The target is a DUF559 domain-containing protein from Pseudomonadota.

Target sequence: MPTWNPRNTKRARKLRNTATPAEQRLWQHLSRSQPGAKFSRQMPVGPWYADFLCRELKLVIELDGFSHDVQPDRDERRDADLRELGYHVLHFTNADVMNNTEGVVIAIQRKIADLRGLK

Starting nanobody, numbered sequentially along the chain: QVQLVETGGGLVQPGGSLRLSCTASGFTFSNYSMNWVRQAPGKGLEWLSGIHGYGAITYYVDSVKGRFTISRDNAKNTLYLQMNSLQPDDTAVYFCARPHGFSIGSIDGLGYWGQGTQVTVSS

Every structure and every shift in binding described here is computed, not measured.

The first mutant carries Gly101→Met in the nanobody's CDR3. The starting design has no reliably modelled pose, so the glycine has no contacts to report. The substitution is flagged for a predicted affinity loss. The mutant cannot be placed with confidence either, leaving the cause open, and the starting design remains the parent sequence.

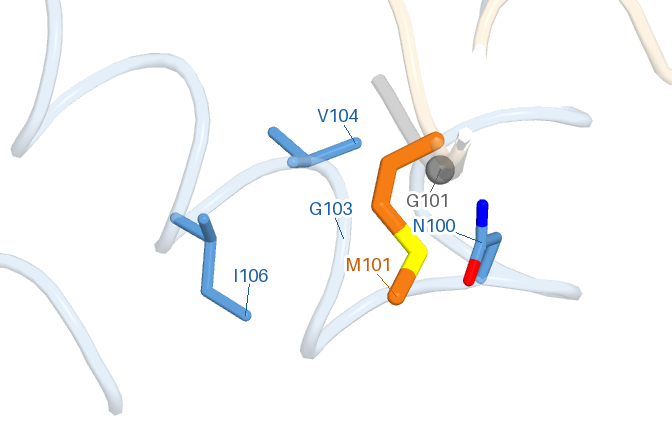
Gly101→Met near target Asn100, Gly103, Val104 and Ile106, with the old binder overlaid on the new pose, the old residue gray, the new one orange and target residues blue. Throughout, dashed lines are the polar contacts of just the one model drawn; the text goes by what most predictions agree on, which may be fewer bonds.

His52→Val changes a CDR2 histidine whose partners are likewise unknown. With valine installed, the nanobody is expected to be an inferior binder. Valine lacks the histidine's ring and side-chain hydrogen bonding, but the pose is too uncertain to say whether either matters. His52 stays.

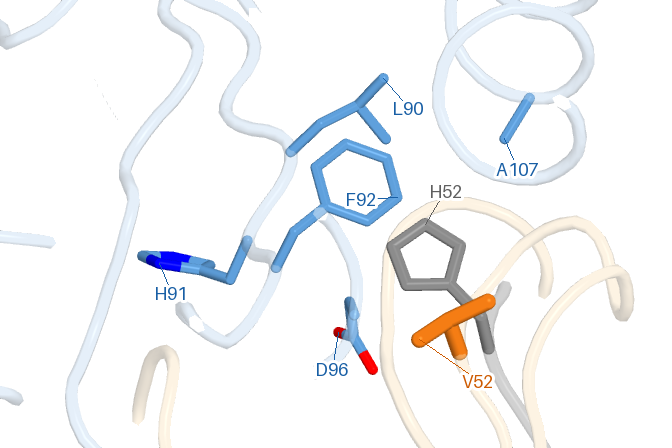
His52→Val with target Leu90, His91, Phe92, Asp96 and Ala107.

Phe102→Glu puts an acid in place of a CDR3 aromatic with no assignable contacts. The predicted affinity flag points down. No dependable pose emerges to explain the drop, and the parent sequence is unchanged.

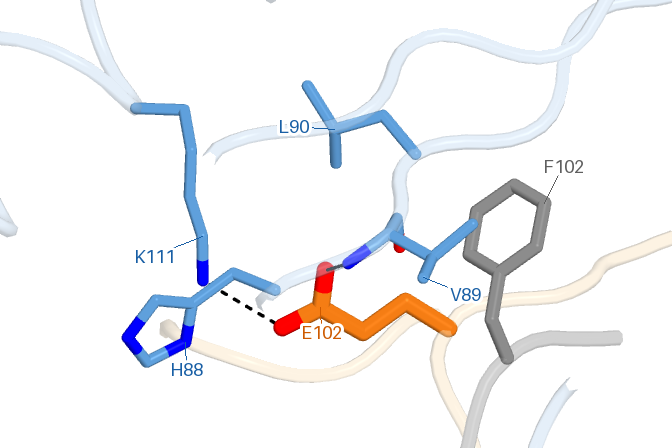
Phe102→Glu near target His88, Val89, Leu90 and Lys111, with the old binder overlaid on the new pose.

Phe102→Lys gives the same unplaced residue a positive charge. The computed consequence for complex formation is a loss. The pose is again unresolved, but losses with both charges suggest that the position prefers a hydrophobic or aromatic side chain. Phe102 is kept.

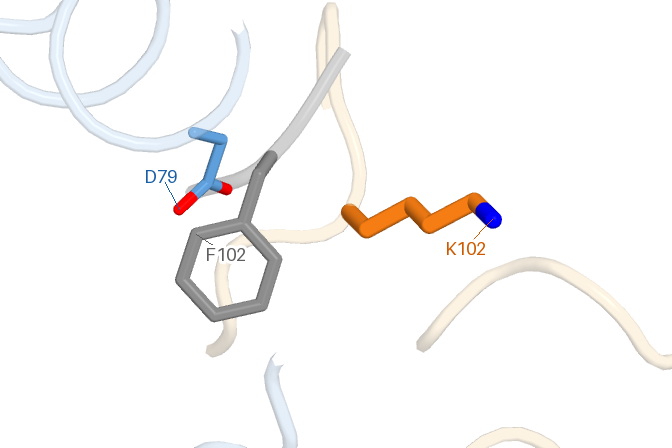
Phe102→Lys near target Asp79, with the old binder overlaid on the new pose.

Tyr32→Pro alters CDR1, where the tyrosine's contacts are also undetermined. Predicted affinity versus the parent sequence is lower. Proline removes the aromatic ring and restricts the backbone, though without a trustworthy pose neither can be singled out. The mutant is set aside.

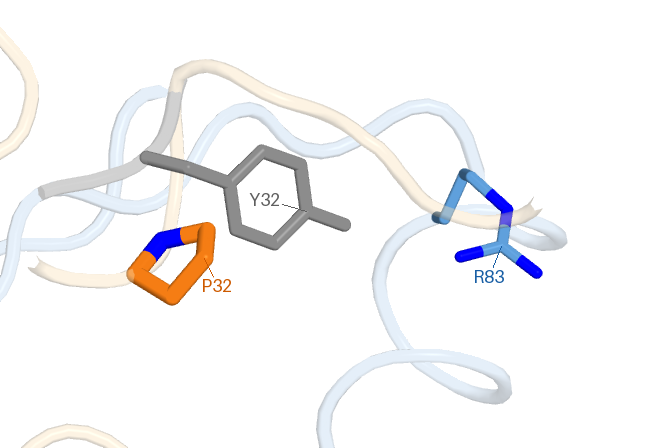
Tyr32→Pro with target Arg83.

His100→Arg replaces a CDR3 histidine that has no established partner. The flag here is a predicted affinity gain. The complex can now be modelled with confidence, and Arg100 just grazes target Glu76. A longer, more consistently positive side chain plausibly suits this acidic helix, although so light a contact is only a partial explanation. Arg100 enters the parent sequence.

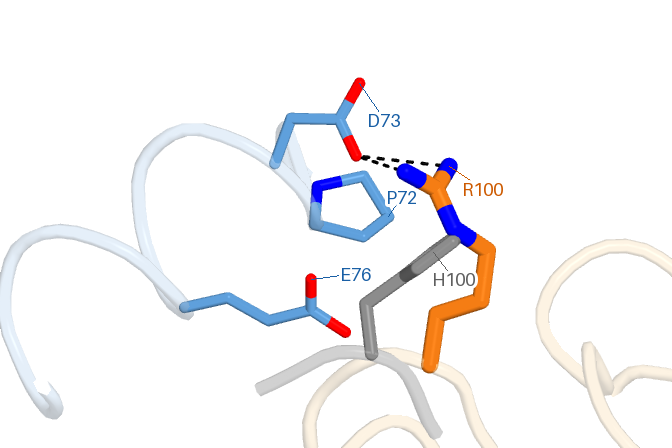
His100→Arg with target Pro72, Asp73 and Glu76.

Asn31→Asp charges a CDR1 residue that brushes target Lys111. With aspartate in place, the nanobody is predicted to be a roughly equivalent binder. Asp31 forms salt bridges with target Arg83 and Lys111, but the cost of stripping water from the charges may cancel their benefit. The parent sequence keeps Asn31.

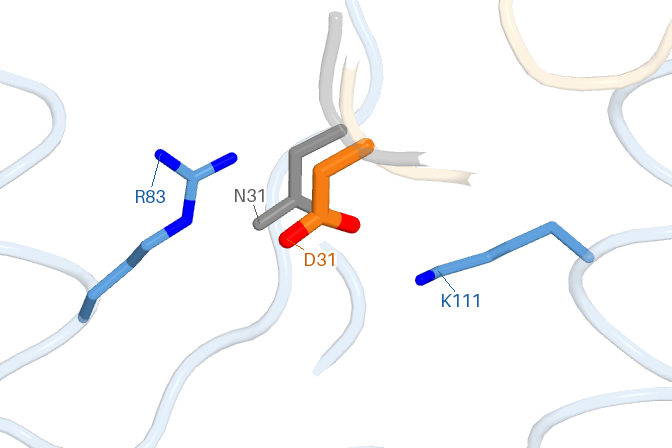
Asn31→Asp with target Arg83 and Lys111.

Tyr59→Lys swaps out a CDR2 tyrosine that rests against target Asp96 and hydrogen-bonds to it. The computed affinity flag points up. Lys59 makes a salt bridge with the same aspartate, suggesting that this site favors a complementary charge over a neutral hydroxyl. Elsewhere, binder Arg100 settles against target Pro72. Lys59 is carried forward.

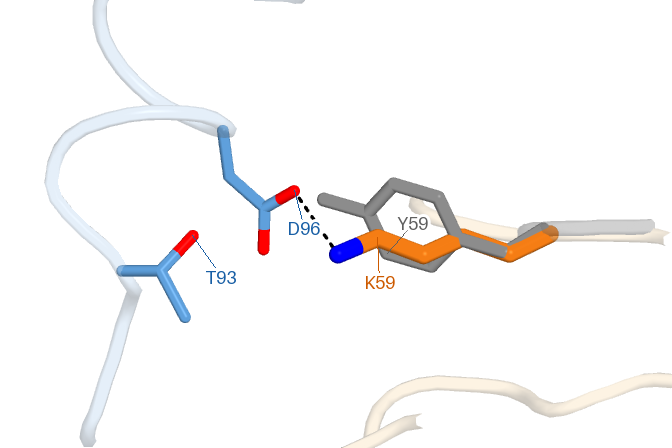
Tyr59→Lys with target Thr93 and Asp96.

Tyr32→Asn shortens a CDR1 residue that now makes glancing contact with target Glu76. The modelled effect on binding is a loss. Asn32 has no persistent target contact, although binder Asn31 gains a hydrogen bond to target Lys111. Since proline also loses here, the tyrosine may support the loop in a way its sparse contacts do not reveal. Tyr32 stays.

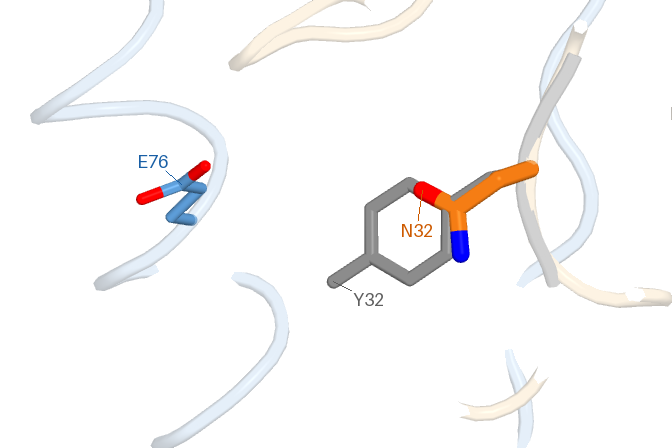
Tyr32→Asn with target Glu76.

Ala56→His enlarges a CDR2 residue nestled against target Gly103, Ile106 and Ala107. Relative to the parent sequence, expected affinity is far lower. The mutant no longer has a reliable pose. The small glycine and alanine on this target helix probably leave room for a methyl group but not for a ring. Ala56 is retained.

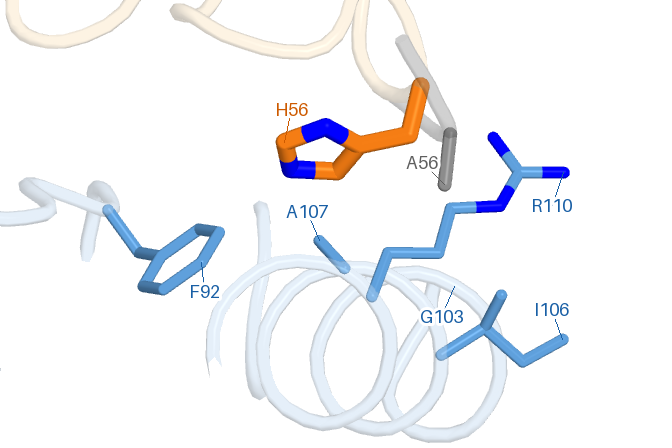
Ala56→His with target Phe92, Gly103, Ile106, Ala107 and Arg110.

Arg100→Asn replaces the CDR3 arginine lying against target Pro72. It is flagged for a predicted loss of affinity. Asn100 only skims target Glu76. Both asparagine and histidine trail arginine, consistent with a need for reach and positive charge near this acidic stretch. Arg100 remains.

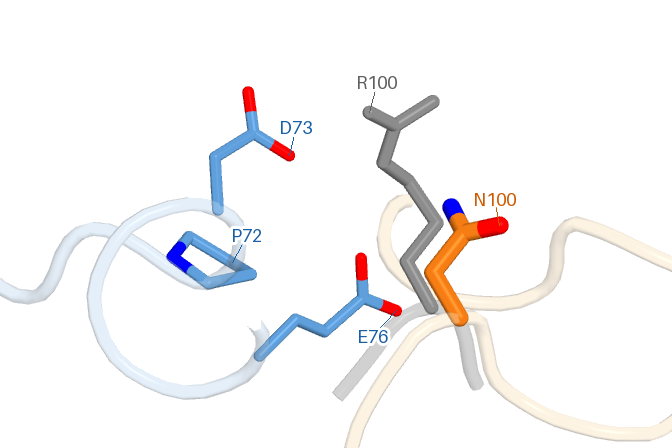
Arg100→Asn with target Pro72, Asp73 and Glu76.

Ala56→Tyr returns to the CDR2 alanine that contacts target Gly103, Ile106 and Ala107. With tyrosine installed, the nanobody is modelled as a far poorer binder. Tyr56 lies against target Ile106, Ala107 and Arg110 but no longer Gly103, and binder Tyr54 loses its backbone hydrogen bond to target Arg110. As with histidine, the likely problem is bulk pushing CDR2 off its seat on the helix. The substitution is dropped.

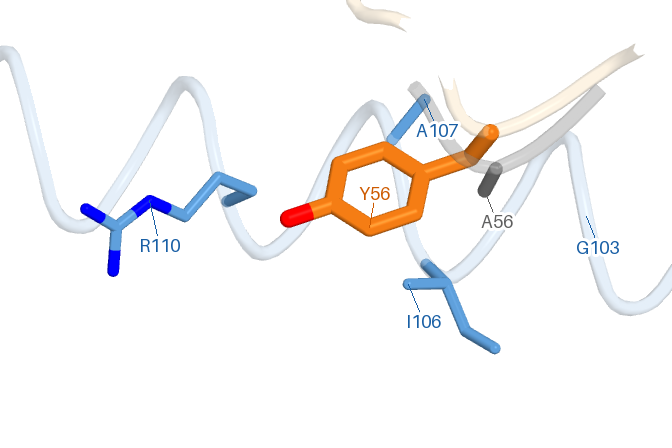
Ala56→Tyr with target Gly103, Ile106, Ala107 and Arg110.

Tyr54→Glu replaces a CDR2 tyrosine packed against target Leu90, Ala107, Arg110, Lys111 and Asp114. It also makes a backbone hydrogen bond to Arg110 and further hydrogen bonds to Lys111 and Asp114. The predicted affinity flag points sharply down. No credible pose remains. Glutamate might seem suited to the nearby basic residues, but it apparently cannot replace the ring's broad packing, and target Asp114 may repel it. Tyr54 stays.

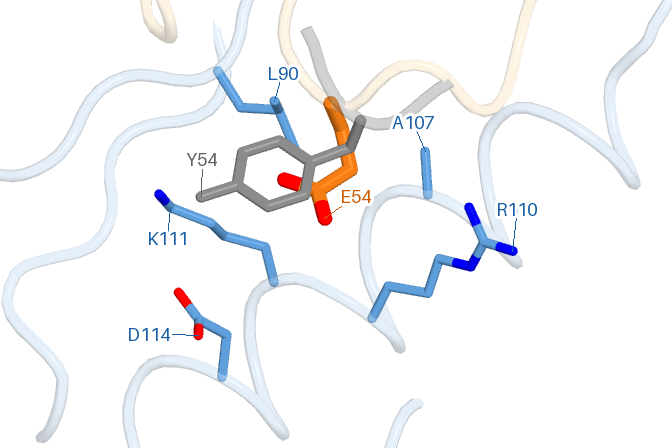
Tyr54→Glu with target Leu90, Ala107, Arg110, Lys111 and Asp114.

Gly53→Asp adds a side chain at a CDR2 position with no lasting target contact. For complex formation, the computed result is a gain. Asp53 leans on Leu90 in a target strand, while packing is lost between binder Tyr54 and target Ala107, and between binder Phe102 and target Asp79. These contacts do not clearly explain the gain, though replacing a flexible glycine may steady the loop. Asp53 joins the parent sequence.

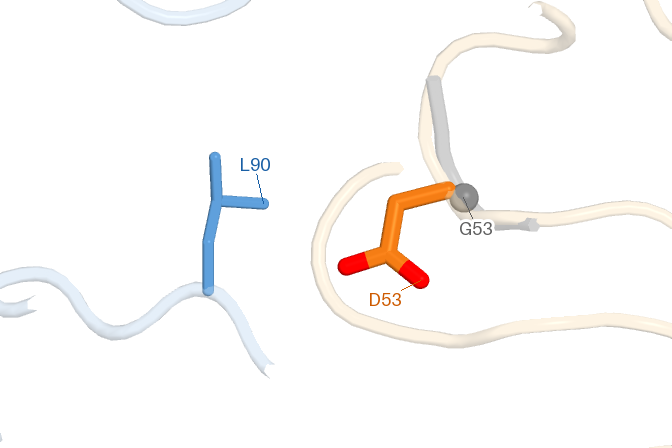
Gly53→Asp with target Leu90.

Lys59→Tyr restores the starting residue in place of the CDR2 lysine that forms a salt bridge with target Asp96. Against the parent sequence, predicted affinity is much lower. Tyr59 again packs against Asp96 and hydrogen-bonds to it. The exchange favors lysine in both directions, with and without binder Asp53, which points to the charge pair as the likely advantage. Lys59 is kept.

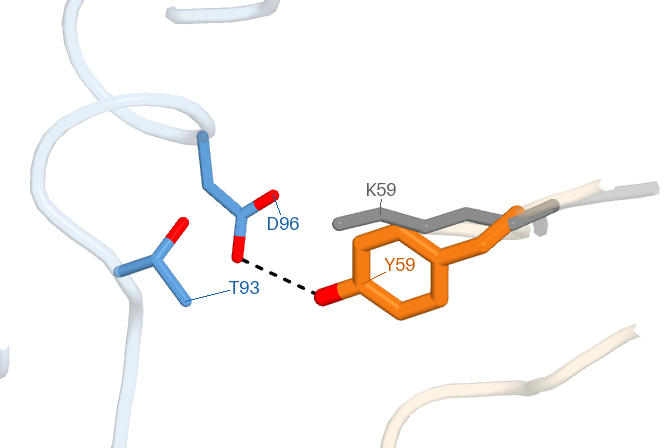
Lys59→Tyr with target Thr93 and Asp96.

The best design overall is Gly53→Asp/Tyr59→Lys/His100→Arg. It has a confidently modelled interface and is predicted to bind far better than the starting nanobody.

Final sequence: QVQLVETGGGLVQPGGSLRLSCTASGFTFSNYSMNWVRQAPGKGLEWLSGIHDYGAITKYVDSVKGRFTISRDNAKNTLYLQMNSLQPDDTAVYFCARPRGFSIGSIDGLGYWGQGTQVTVSS

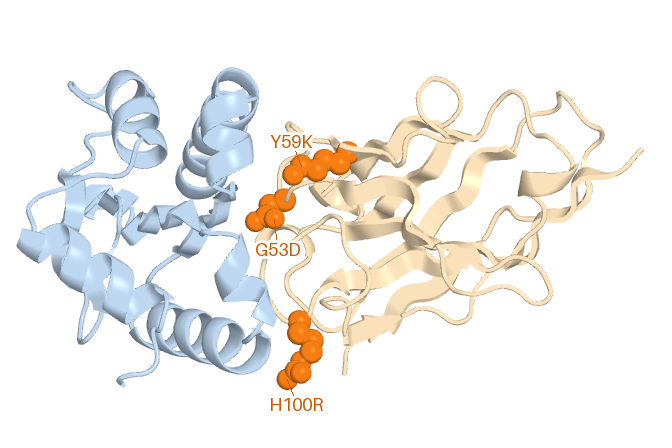
The whole final complex, with the target pale blue, the binder pale orange and the side chains that differ from the start as orange spheres.

The predictions favor an interface carried largely by CDR2. Binder Tyr54 spans target Leu90, Arg110, Lys111 and Asp114, combining aromatic packing with hydrogen bonds. Position 56 needs a small side chain such as alanine against target Gly103, Ile106 and Ala107, and position 59 does best with a positive charge facing target Asp96. At 53, aspartate is preferred to glycine. Binder His52 hydrogen-bonds to the backbone of target His91 and rests on target Phe92. Binder Ile57, which is never varied, adds packing against target Phe92, Asp96, Gly103 and Val104.

In CDR3, the models favor a long, positive residue at 100, where the final arginine forms a salt bridge with target Asp73 and lies against Glu76. They also favor keeping the aromatic Phe102, which sits against target Asp64, His68 and His91.

The predictions argue against bulky rings at binder position 56, glutamate at 54, either charge at 102, valine at 52, methionine at 101, and proline or asparagine in place of Tyr32. A new salt bridge is no guarantee of a gain: the one at position 59 accompanies stronger predicted binding, while those at 31 leave it about the same.